The starting design is a nanobody modeled against subunit M of a type I restriction endonuclease from Micrococcales, possibly a single domain of that protein. All three CDRs rest on a surface made mostly of loops.

Target sequence: MDPKDALRHYLDEQRTSLVGKLDGLDEYAIRRPLTPTGTNLLGLVKHVAWIQLGYFTIVFGRPPGRVAPYEREGGNPDDDMWAQADEPRDAILELHRYSAQQADATLAELPLDTPGVVPWWRPGHQEVTLHRIAVHVIVDTSRHAGQADILRETLDGRVGMKPDDPNIPGRTPQEWAEYCGRIEAAARTAAGLPSV

Starting nanobody: DVQLVESGGGLVQPGGSLRLSCAASGRIFRIFAMGWFRQAPGKEREFIGAISLFGKSTYYALSEKGRFTISRDNSKNTLYLQMNSLRPEDTAVYYCAAGAGKDLRPVEYYFYWGQGTLVTVSS

Co-folded model of the target and the binder:
């Protein structure tokens, strides 16, 4: 297997998993904060789009073709982490597709040992290769896809990296409850807490 | 490996204009955001404004909007600050800086700094 094909495969897999966590949810569900620090599903898609775009364009001296929301006049630092009321879902999905196309173009066109510079990393640590950047973005996208997995489960109980994920055991609701009960009991025992 | 040198400071009368330049060395000038700051004696460094990567957008501290204009020339590796309608309160050392991050107002997101150029506004 060609190394670029392997890197692109995992990047695309994680992109698909992340974006797919929006499927079947209404506008409120995808936008509302789901943690005390504001983490939300549509914001994760928006954020990954800007991460992917920056690492695969700016780092290699290519113009990104878009201006990040925190770089605009009047922008705030975390404006890539959530959608404004007037930002349509389809616009954020288009942004994500654009960023993926730019990333794929860079990955296809440049050798993996192509040098790049990450301006937002600390001085002395900014020199990278395309290979390192591809791994970095796969890791970042995977972490956010994992966040989206948990958020999706809390909203409507859907689980797995993809629909019908074979790594999710086929359990009845009662079997899940019994399993969760064993976990709870073990956690209490290990911590020296009373049984429930 | 980015070096920044400001020039163009000096004495100017109230209501006057001054154009500051910041010469950057290094091959990576266009991939950084660039900012202008100033520091009056005994004060903290104050954000004036910034210009994004590749020069696509600018933004300014609210108090400076309309009087100051930031621009960059990537072919000459030079950042500019045009200052109009100058006031005695604008007297300060002016710094250019290169950085990156989600918020370009705090000084901690700027990694490379010039030595500064003094602007004195006095009648």
């Amino acid at each position: 297997m060609d190394p670029k094909d392997a890197l692109r495969h995992y990047l695309d897999e994680q992109r698909t998993s992340l974006v797919g966590k929006l499927d079947g949810l209404d506008e409120y569900a995808i936008r509302r904060p789901l943690t005390p620090t504001g983490t939300n599903l549509l914001g994760l898609v928006k954020h990954v789009a800007w991460i992917q775009l920056g690492y695969f364009t700016i780092v290699f001296g290519r113009p990104p073709g878009r201006v990040a929301p925190y770089e605009r006049e009047g922008g705030n630092p975390d404006d890539d982490m959530w959608a404004q009321a007037d930002e349509p879902r389809d616009a954020i999905l288009e942004l994500h597709r654009y960023s993926a196309q730019q990333a794929d173009a860079t990955l296809a066109e440049l050798p993996l040992d192509t040098p790049g510079v990450v301006p937002w990393w600390r001085p002395g640590h900014q020199e990278v290769t395309l290979h390192r950047i591809a791994v970095h973005v796969i890791v970042d996208t995977s972490r956010h896809a994992g966040q989206a997995d948990i958020l999706r489960e809390t909203l409507d109980g859907r689980v797995g990296m993809k629909p019908d994920d074979p790594n999710i055991p086929g359990r009845t609701p009662q079997e899940w409850a019994e399993y969760c009960g064993r976990i709870e009991a073990a956690a209490r025992t290990a911590a020296g807490l009373p049984s429930v | 490996d980015v070096q920044l040198v400001e020039s163009g400071g000096g004495l100017v009368q109230p209501g006057g204009s001054l154009r500051l330049s910041c010469a950057a060395s290094g091959r990576i000038f266009r991939i950084f955001a660039m900012g202008w700051f100033r520091q009056a004696p005994g004060k903290e460094r104050e954000f004036i404004g910034a210009i994004s990567l590749f020069g696509k957008s600018t933004y300014y501290a609210l108090s400076e909007k309309g009087r100051f204009t930031i621009s960059r020339d990537n072919s000459k590796n030079t950042l500019y600050l045009q200052m109009n309608s100058l006031r005695p309160e604008d007297t300060a050392v002016y710094y250019c800086a290169a950085g990156a991050g989600k918020d370009l107002r705090p000084v901690e997101y700027y990694f490379y700094w010039g030595q500064g150029t003094l602007v004195t506004v006095s009648s």

Residues are numbered sequentially along each chain, not by an antibody scheme. The structures here are computed, so every effect on binding is a prediction rather than a measurement.

In CDR1, I28, I31 and F32 cover a nonpolar patch formed by target I58, V117 and P119. In CDR2, L53 also touches target I58, F54 lies along target R62, P63 and P64, and K56 meets target V67, while binder S57 and Y59 reach target E71. CDR3 spans two regions: K102 and D103 sit by target P77, and A100, F111 and Y112 face the target loop from P119 to Q126. Each mutant is built on the best design so far, called the template, and compared with it.

We begin with I31W and F32I in CDR1. Predicted binding is reduced. In the template, I31 lies against target I58 and V117, and F32 against target P119. The mutant cannot be placed reliably, so its contacts are unknown. Tryptophan may crowd the patch, or isoleucine may be a poor substitute for a flat ring against proline.

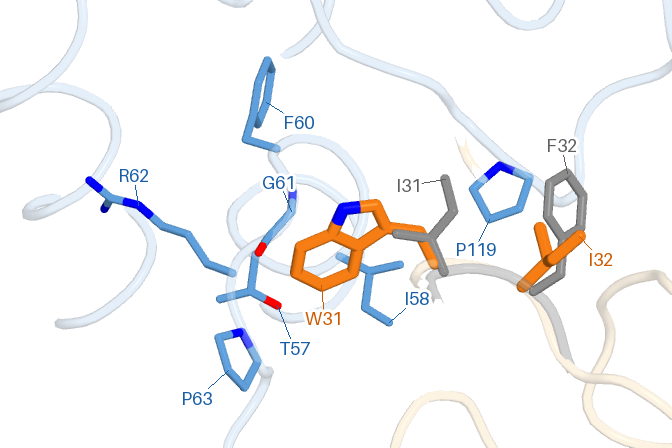
I31W and F32I are overlaid on the template's pose near target I58, R62 and P119, with old side chains gray, new ones orange and target residues blue. Dashes in these pictures mark polar contacts in a single prediction; some don't hold up in repeat predictions, and the text doesn't count them.

A33P in CDR1 comes with D103S in CDR3, and the pair ranks worse. Binder A33 has no stable contact, whereas D103 touches target P77. No dependable pose emerges for the mutant. Proline could distort the backbone at the end of CDR1, and serine could give up the packing on P77, but the two effects cannot be separated.

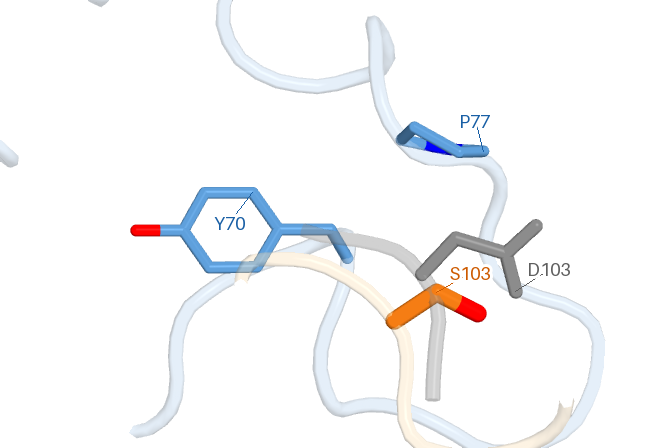
D103S is shown beside target Y70 and P77.

Combining T58Y in CDR2 with K102M in CDR3 is predicted to be very harmful. T58 only grazes target E73, but K102 lays its chain against target Y70 and P77 and forms a salt bridge with target D80. Methionine offers a similar long chain without the charge. Loss of the bridge is a plausible cause, although the mutant's placement is uncertain and the bulky tyrosine may contribute.

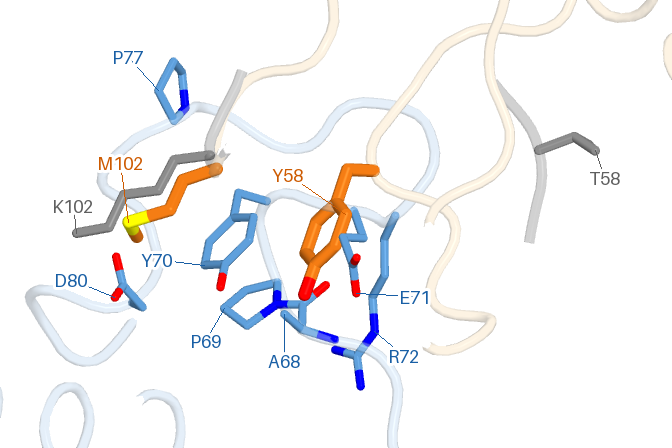
T58Y and K102M are superimposed on the template's pose, with target Y70, E71, P77 and D80.

With F54S in CDR2 and K102R in CDR3, the nanobody is expected to be a much weaker binder. Serine lacks the ring that covers target R62, P63 and P64. Arginine keeps the positive charge that pairs with target D80, but carries it on a broader group. The model finds no trustworthy arrangement, and either mutation could be responsible.

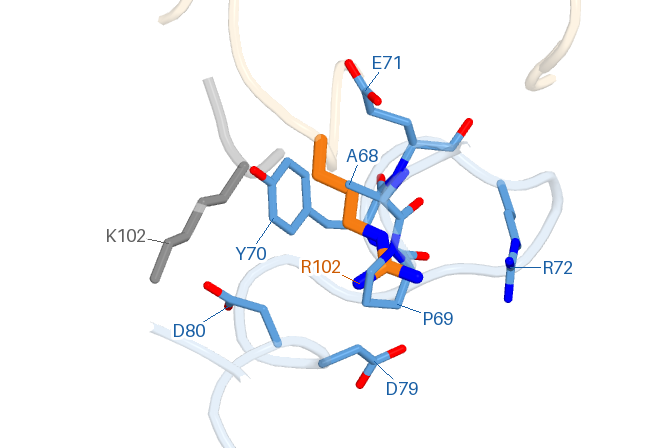
K102R is laid onto the template's pose near target Y70, D79 and D80.

Next is K56Y, alone in CDR2. Predicted binding is improved. The lysine touches only target V67; tyrosine keeps that contact, adds packing against target P64 and hydrogen bonds to the backbone of target G65. Nearby, binder L53 gains contact with target P64, and binder F54 with target G61. A ring tipped with a hydroxyl seems well suited to a loop that offers both nonpolar surface and exposed backbone. K56Y joins the template.

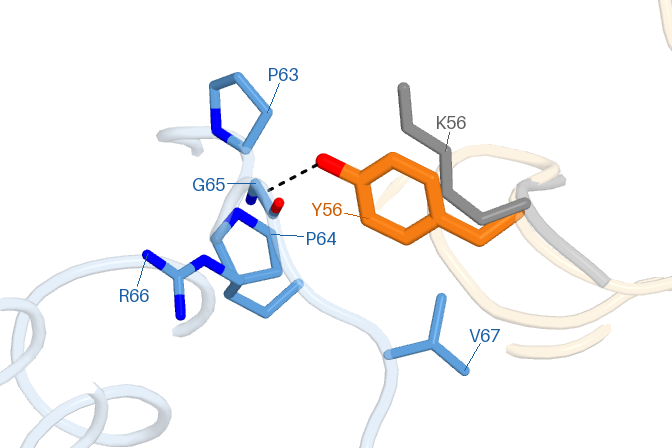
K56Y is shown along the target loop from P63 to V67.

The mutant carrying F32I in CDR1 and S57I in CDR2 ranks far worse. It removes the ring next to target P119 and puts a branched, nonpolar group where a small serine just brushes target V67 and E71. With no reliable pose, lost packing and crowding near the glutamate both remain guesses. Neither mutation is kept.

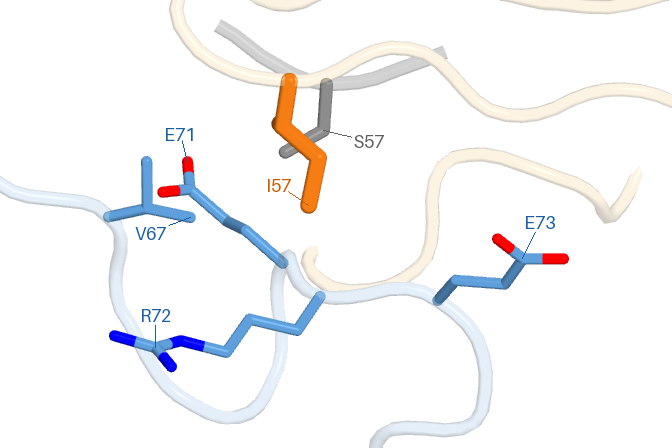
S57I appears with target V67, E71, R72 and E73.

Two CDR3 mutations, Y109S and F111W, are together predicted to be helpful. Binder position 109 makes no lasting contact with either side chain. At 111, phenylalanine reaches only target P123, while tryptophan spreads over target W121, R122 and P123 and hydrogen bonds to the backbone of target P119. Its larger ring system and NH donor probably account for the gain, though this pair alone cannot prove it. Binder Y59 loses its contacts with target E71 and R72, yet the balance is favorable, and both mutations are carried forward.

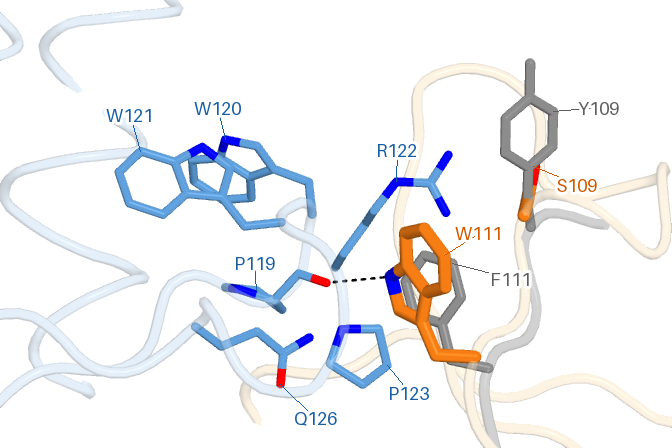
Y109S and F111W are shown with target P119 to P123 and Q126.

When K102R is paired with P106R, also in CDR3, predicted binding is greatly reduced. R102 retains the packing on target Y70 and P77 and the salt bridge to target D80, and even adds a hydrogen bond to the P77 backbone. Binder position 106 has no steady contact before or after, so the local contacts do not explain the drop. Elsewhere, binder R30 and S57 lose hydrogen bonds to the backbones of target G61 and E71, and binder I31 leaves target P119. A change in the shape of CDR3 may be shifting the whole nanobody.

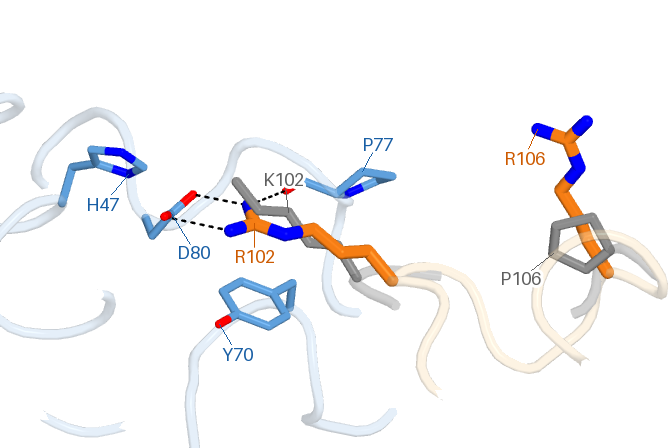
K102R and P106R are drawn with target H47, Y70, P77 and D80.

W111P, a single mutation in CDR3, ranks worse. Proline still touches target P123, but it cannot reach target W121 or R122 and has no NH to offer the backbone of target P119. Binder I31 also loses its contact with P119. The smaller footprint is a likely cause, perhaps compounded by proline's restricted backbone.

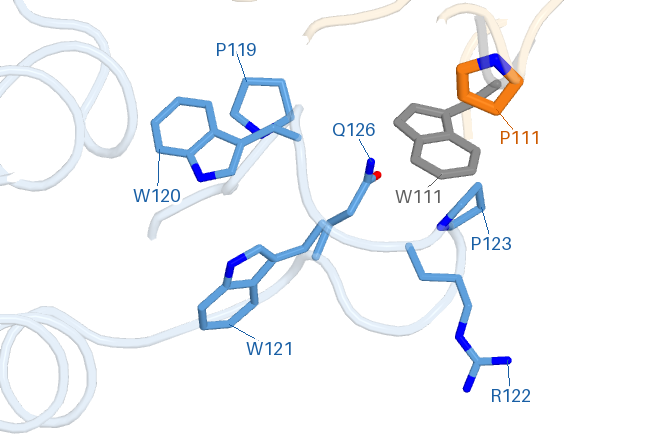
W111P is shown against target P119, W121, R122 and P123.

The CDR3 mutation A100L is expected to give a far weaker binder. The alanine's methyl group sits directly against target P119 and W120, and with leucine the complex no longer settles into a convincing pose. The likely reading is that there is little spare room here. A nonpolar contact benefits from a larger side chain only if the extra atoms have somewhere to go.

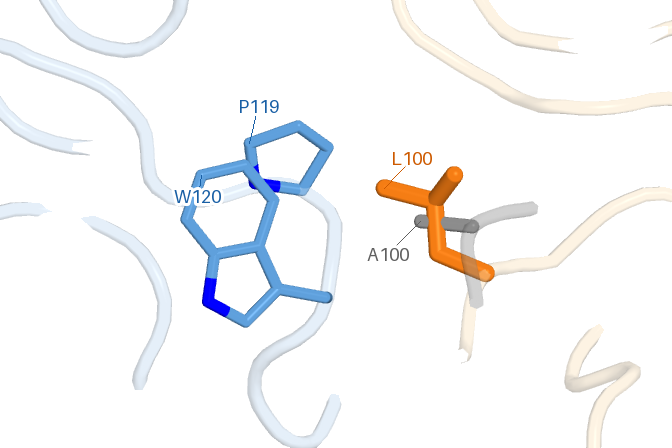
A100L appears next to target P119 and W120.

In CDR1, R27V improves predicted binding. The arginine merely skims target V117, Q126 and E127, and valine makes no persistent contact, so direct interactions do not explain the result. The differences lie elsewhere: binder R30 now packs against target G61, and binder Y59 regains its packing and backbone hydrogen bond at target E71, while binder F54 loses touch with target I58. Replacing a long, charged side chain at the rim may let the loops seat differently. The template now includes V27.

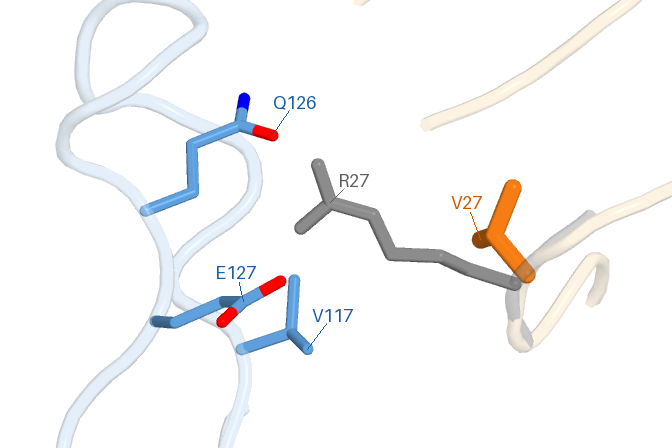
R27V is shown near target V117, Q126 and E127.

Made on its own, F54S is predicted to be very harmful. The ring's packing on target R62, P63 and P64 disappears, and the serine instead hydrogen bonds to target E71, which binder S52 and L53 also engage. In CDR1, R30 loses target G61, I31 loses target I58, and F32 picks up target Q126. This pattern suggests that the nanobody slides without its aromatic anchor, and that the new polar contacts do not compensate.

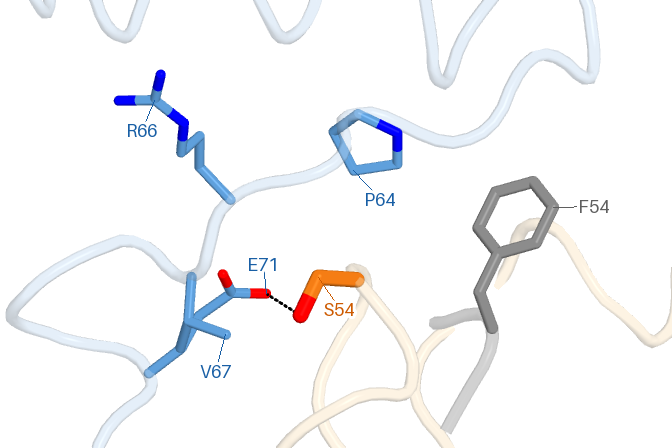
F54S is shown with the template laid onto the mutant's pose, near target P64, R66, V67 and E71.

A mutant with both K102R and W111Y in CDR3 ranks far worse. Arginine again preserves the lysine's contacts and adds a hydrogen bond to the backbone of target P77. Tyrosine keeps only target P123, giving up target W121, R122 and the bond to P119, while binder Y59 gains a contact with target E73. The losses at 111 probably matter, but may not be the whole cause. K102R has fared very poorly with each partner mutation, which casts suspicion on it without isolating its effect.

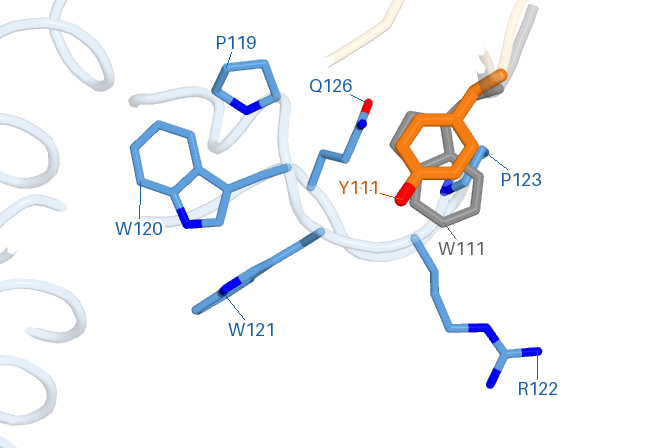
W111Y is drawn beside target P119, W121, R122 and P123.

W111F restores the starting residue at that position, and predicted binding is reduced. Phenylalanine touches target P123 alone, without the hydrogen bond to target P119 or the packing on target W121 and R122. Because binder S109 stays in place, this comparison isolates the tryptophan and supports its role in the earlier double mutant. An aromatic ring by itself is apparently not enough to match it.

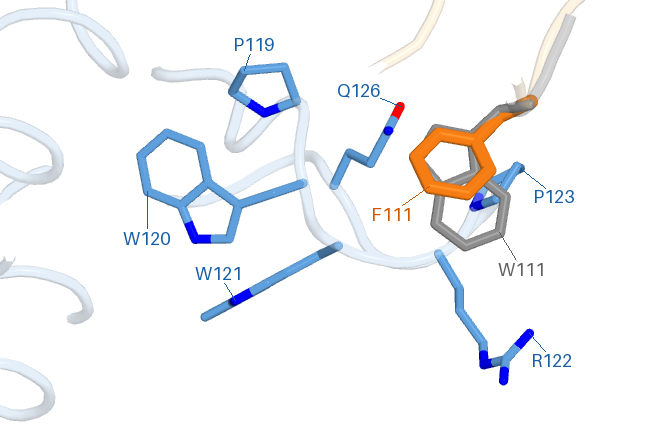
W111F is shown with target P119 to P123 and Q126.

Turning to CDR2, S52H is expected to make a weaker binder. Serine scarcely reaches target E71, whereas histidine packs against it and hydrogen bonds to its backbone. However, binder Y59 loses those very interactions. The histidine seems to displace an existing partner, so a new contact must always be weighed against what its neighbors give up.

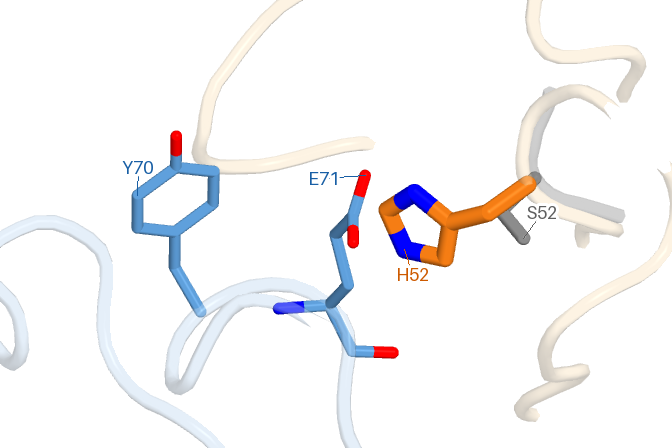
S52H appears beside target Y70 and E71.

Together, the CDR2 mutations F54L and Y56I reduce predicted binding sharply. L54 holds target P64 but not R62 or P63. I56 holds target V67 but loses target P64 and the hydrogen bond to G65. Binder R30 and I31 also come away from target G61 and I58, respectively, although binder F32 gains target Q126. Both new side chains are hydrophobic, which suggests that shape and reach count here as well.

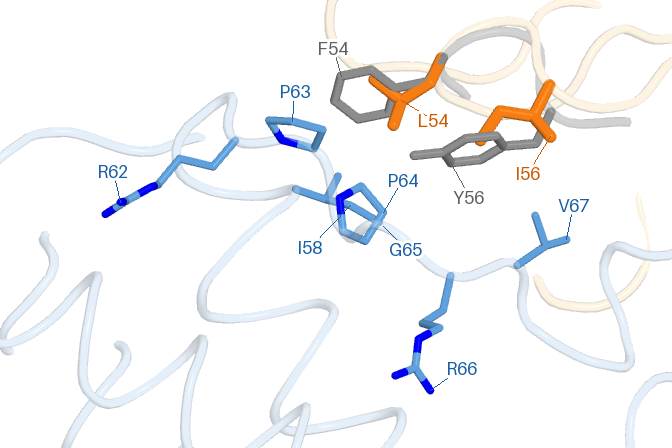
F54L and Y56I are shown with target I58 and the loop from R62 to V67.

F54L by itself, with Y56 retained, also ranks far worse. Leucine again contacts only target P64, while binder R30 loses its hold on target G61 and binder L53 leaves target I58. Changing position 54 is thus sufficient for a large predicted loss. Taken with the serine result, this points to a need for a broad, flat ring across target R62, P63 and P64.

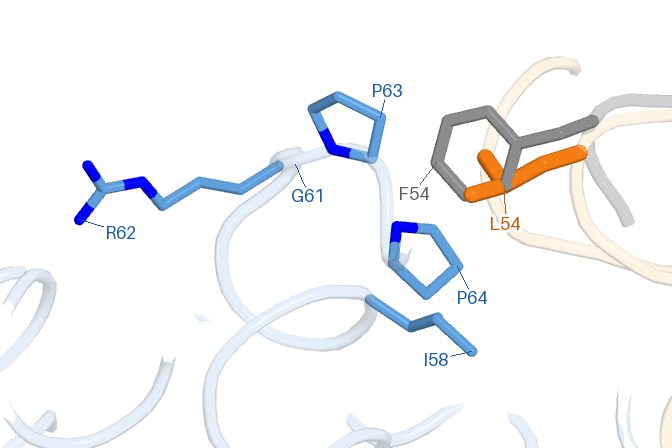
F54L is drawn with target I58 and G61 to P64.

The best design overall carries R27V, K56Y, Y109S and F111W. It ranks far better than the starting nanobody, and its interface is modeled with confidence.

Final nanobody: DVQLVESGGGLVQPGGSLRLSCAASGVIFRIFAMGWFRQAPGKEREFIGAISLFGYSTYYALSEKGRFTISRDNSKNTLYLQMNSLRPEDTAVYYCAAGAGKDLRPVESYWYWGQGTLVTVSS

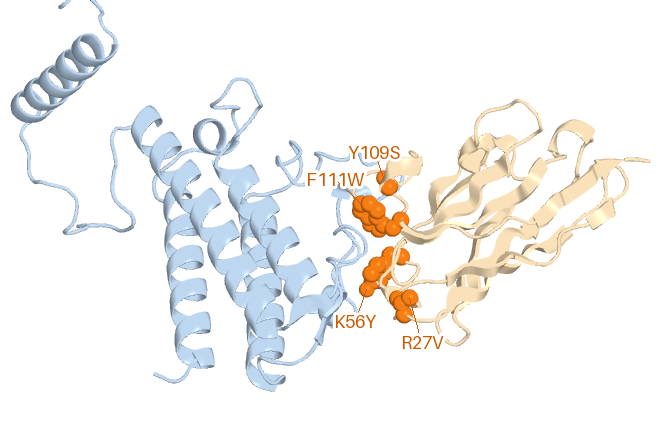
The whole final complex has the target in pale blue, the binder in pale orange and the side chains that differ from the start as orange spheres.

For this target, the predictions favor aromatic side chains on two proline-rich loops. Along target G61 to V67, they favor phenylalanine at binder position 54 and tyrosine at 56; along target P119 to P123, tryptophan at binder position 111. Both Y56 and W111 combine broad packing with a hydrogen bond to the target backbone. Binder position 100 does better as a small alanine than as leucine. Lysine is the safest choice at 102, where it pairs with target D80, although that evidence comes only from double mutants.

Around these positions, binder I31, F32 and L53 supply nonpolar packing, R30, S57 and Y59 bond to the target backbone, and Y112 bonds to target Q126. At binder position 27, valine is preferred to arginine, apparently for indirect reasons. The predictions argue against shrinking the rings at 54 and 111, adding bulk at 100, and introducing a contact, as with histidine at 52, that only takes over a neighbor's role.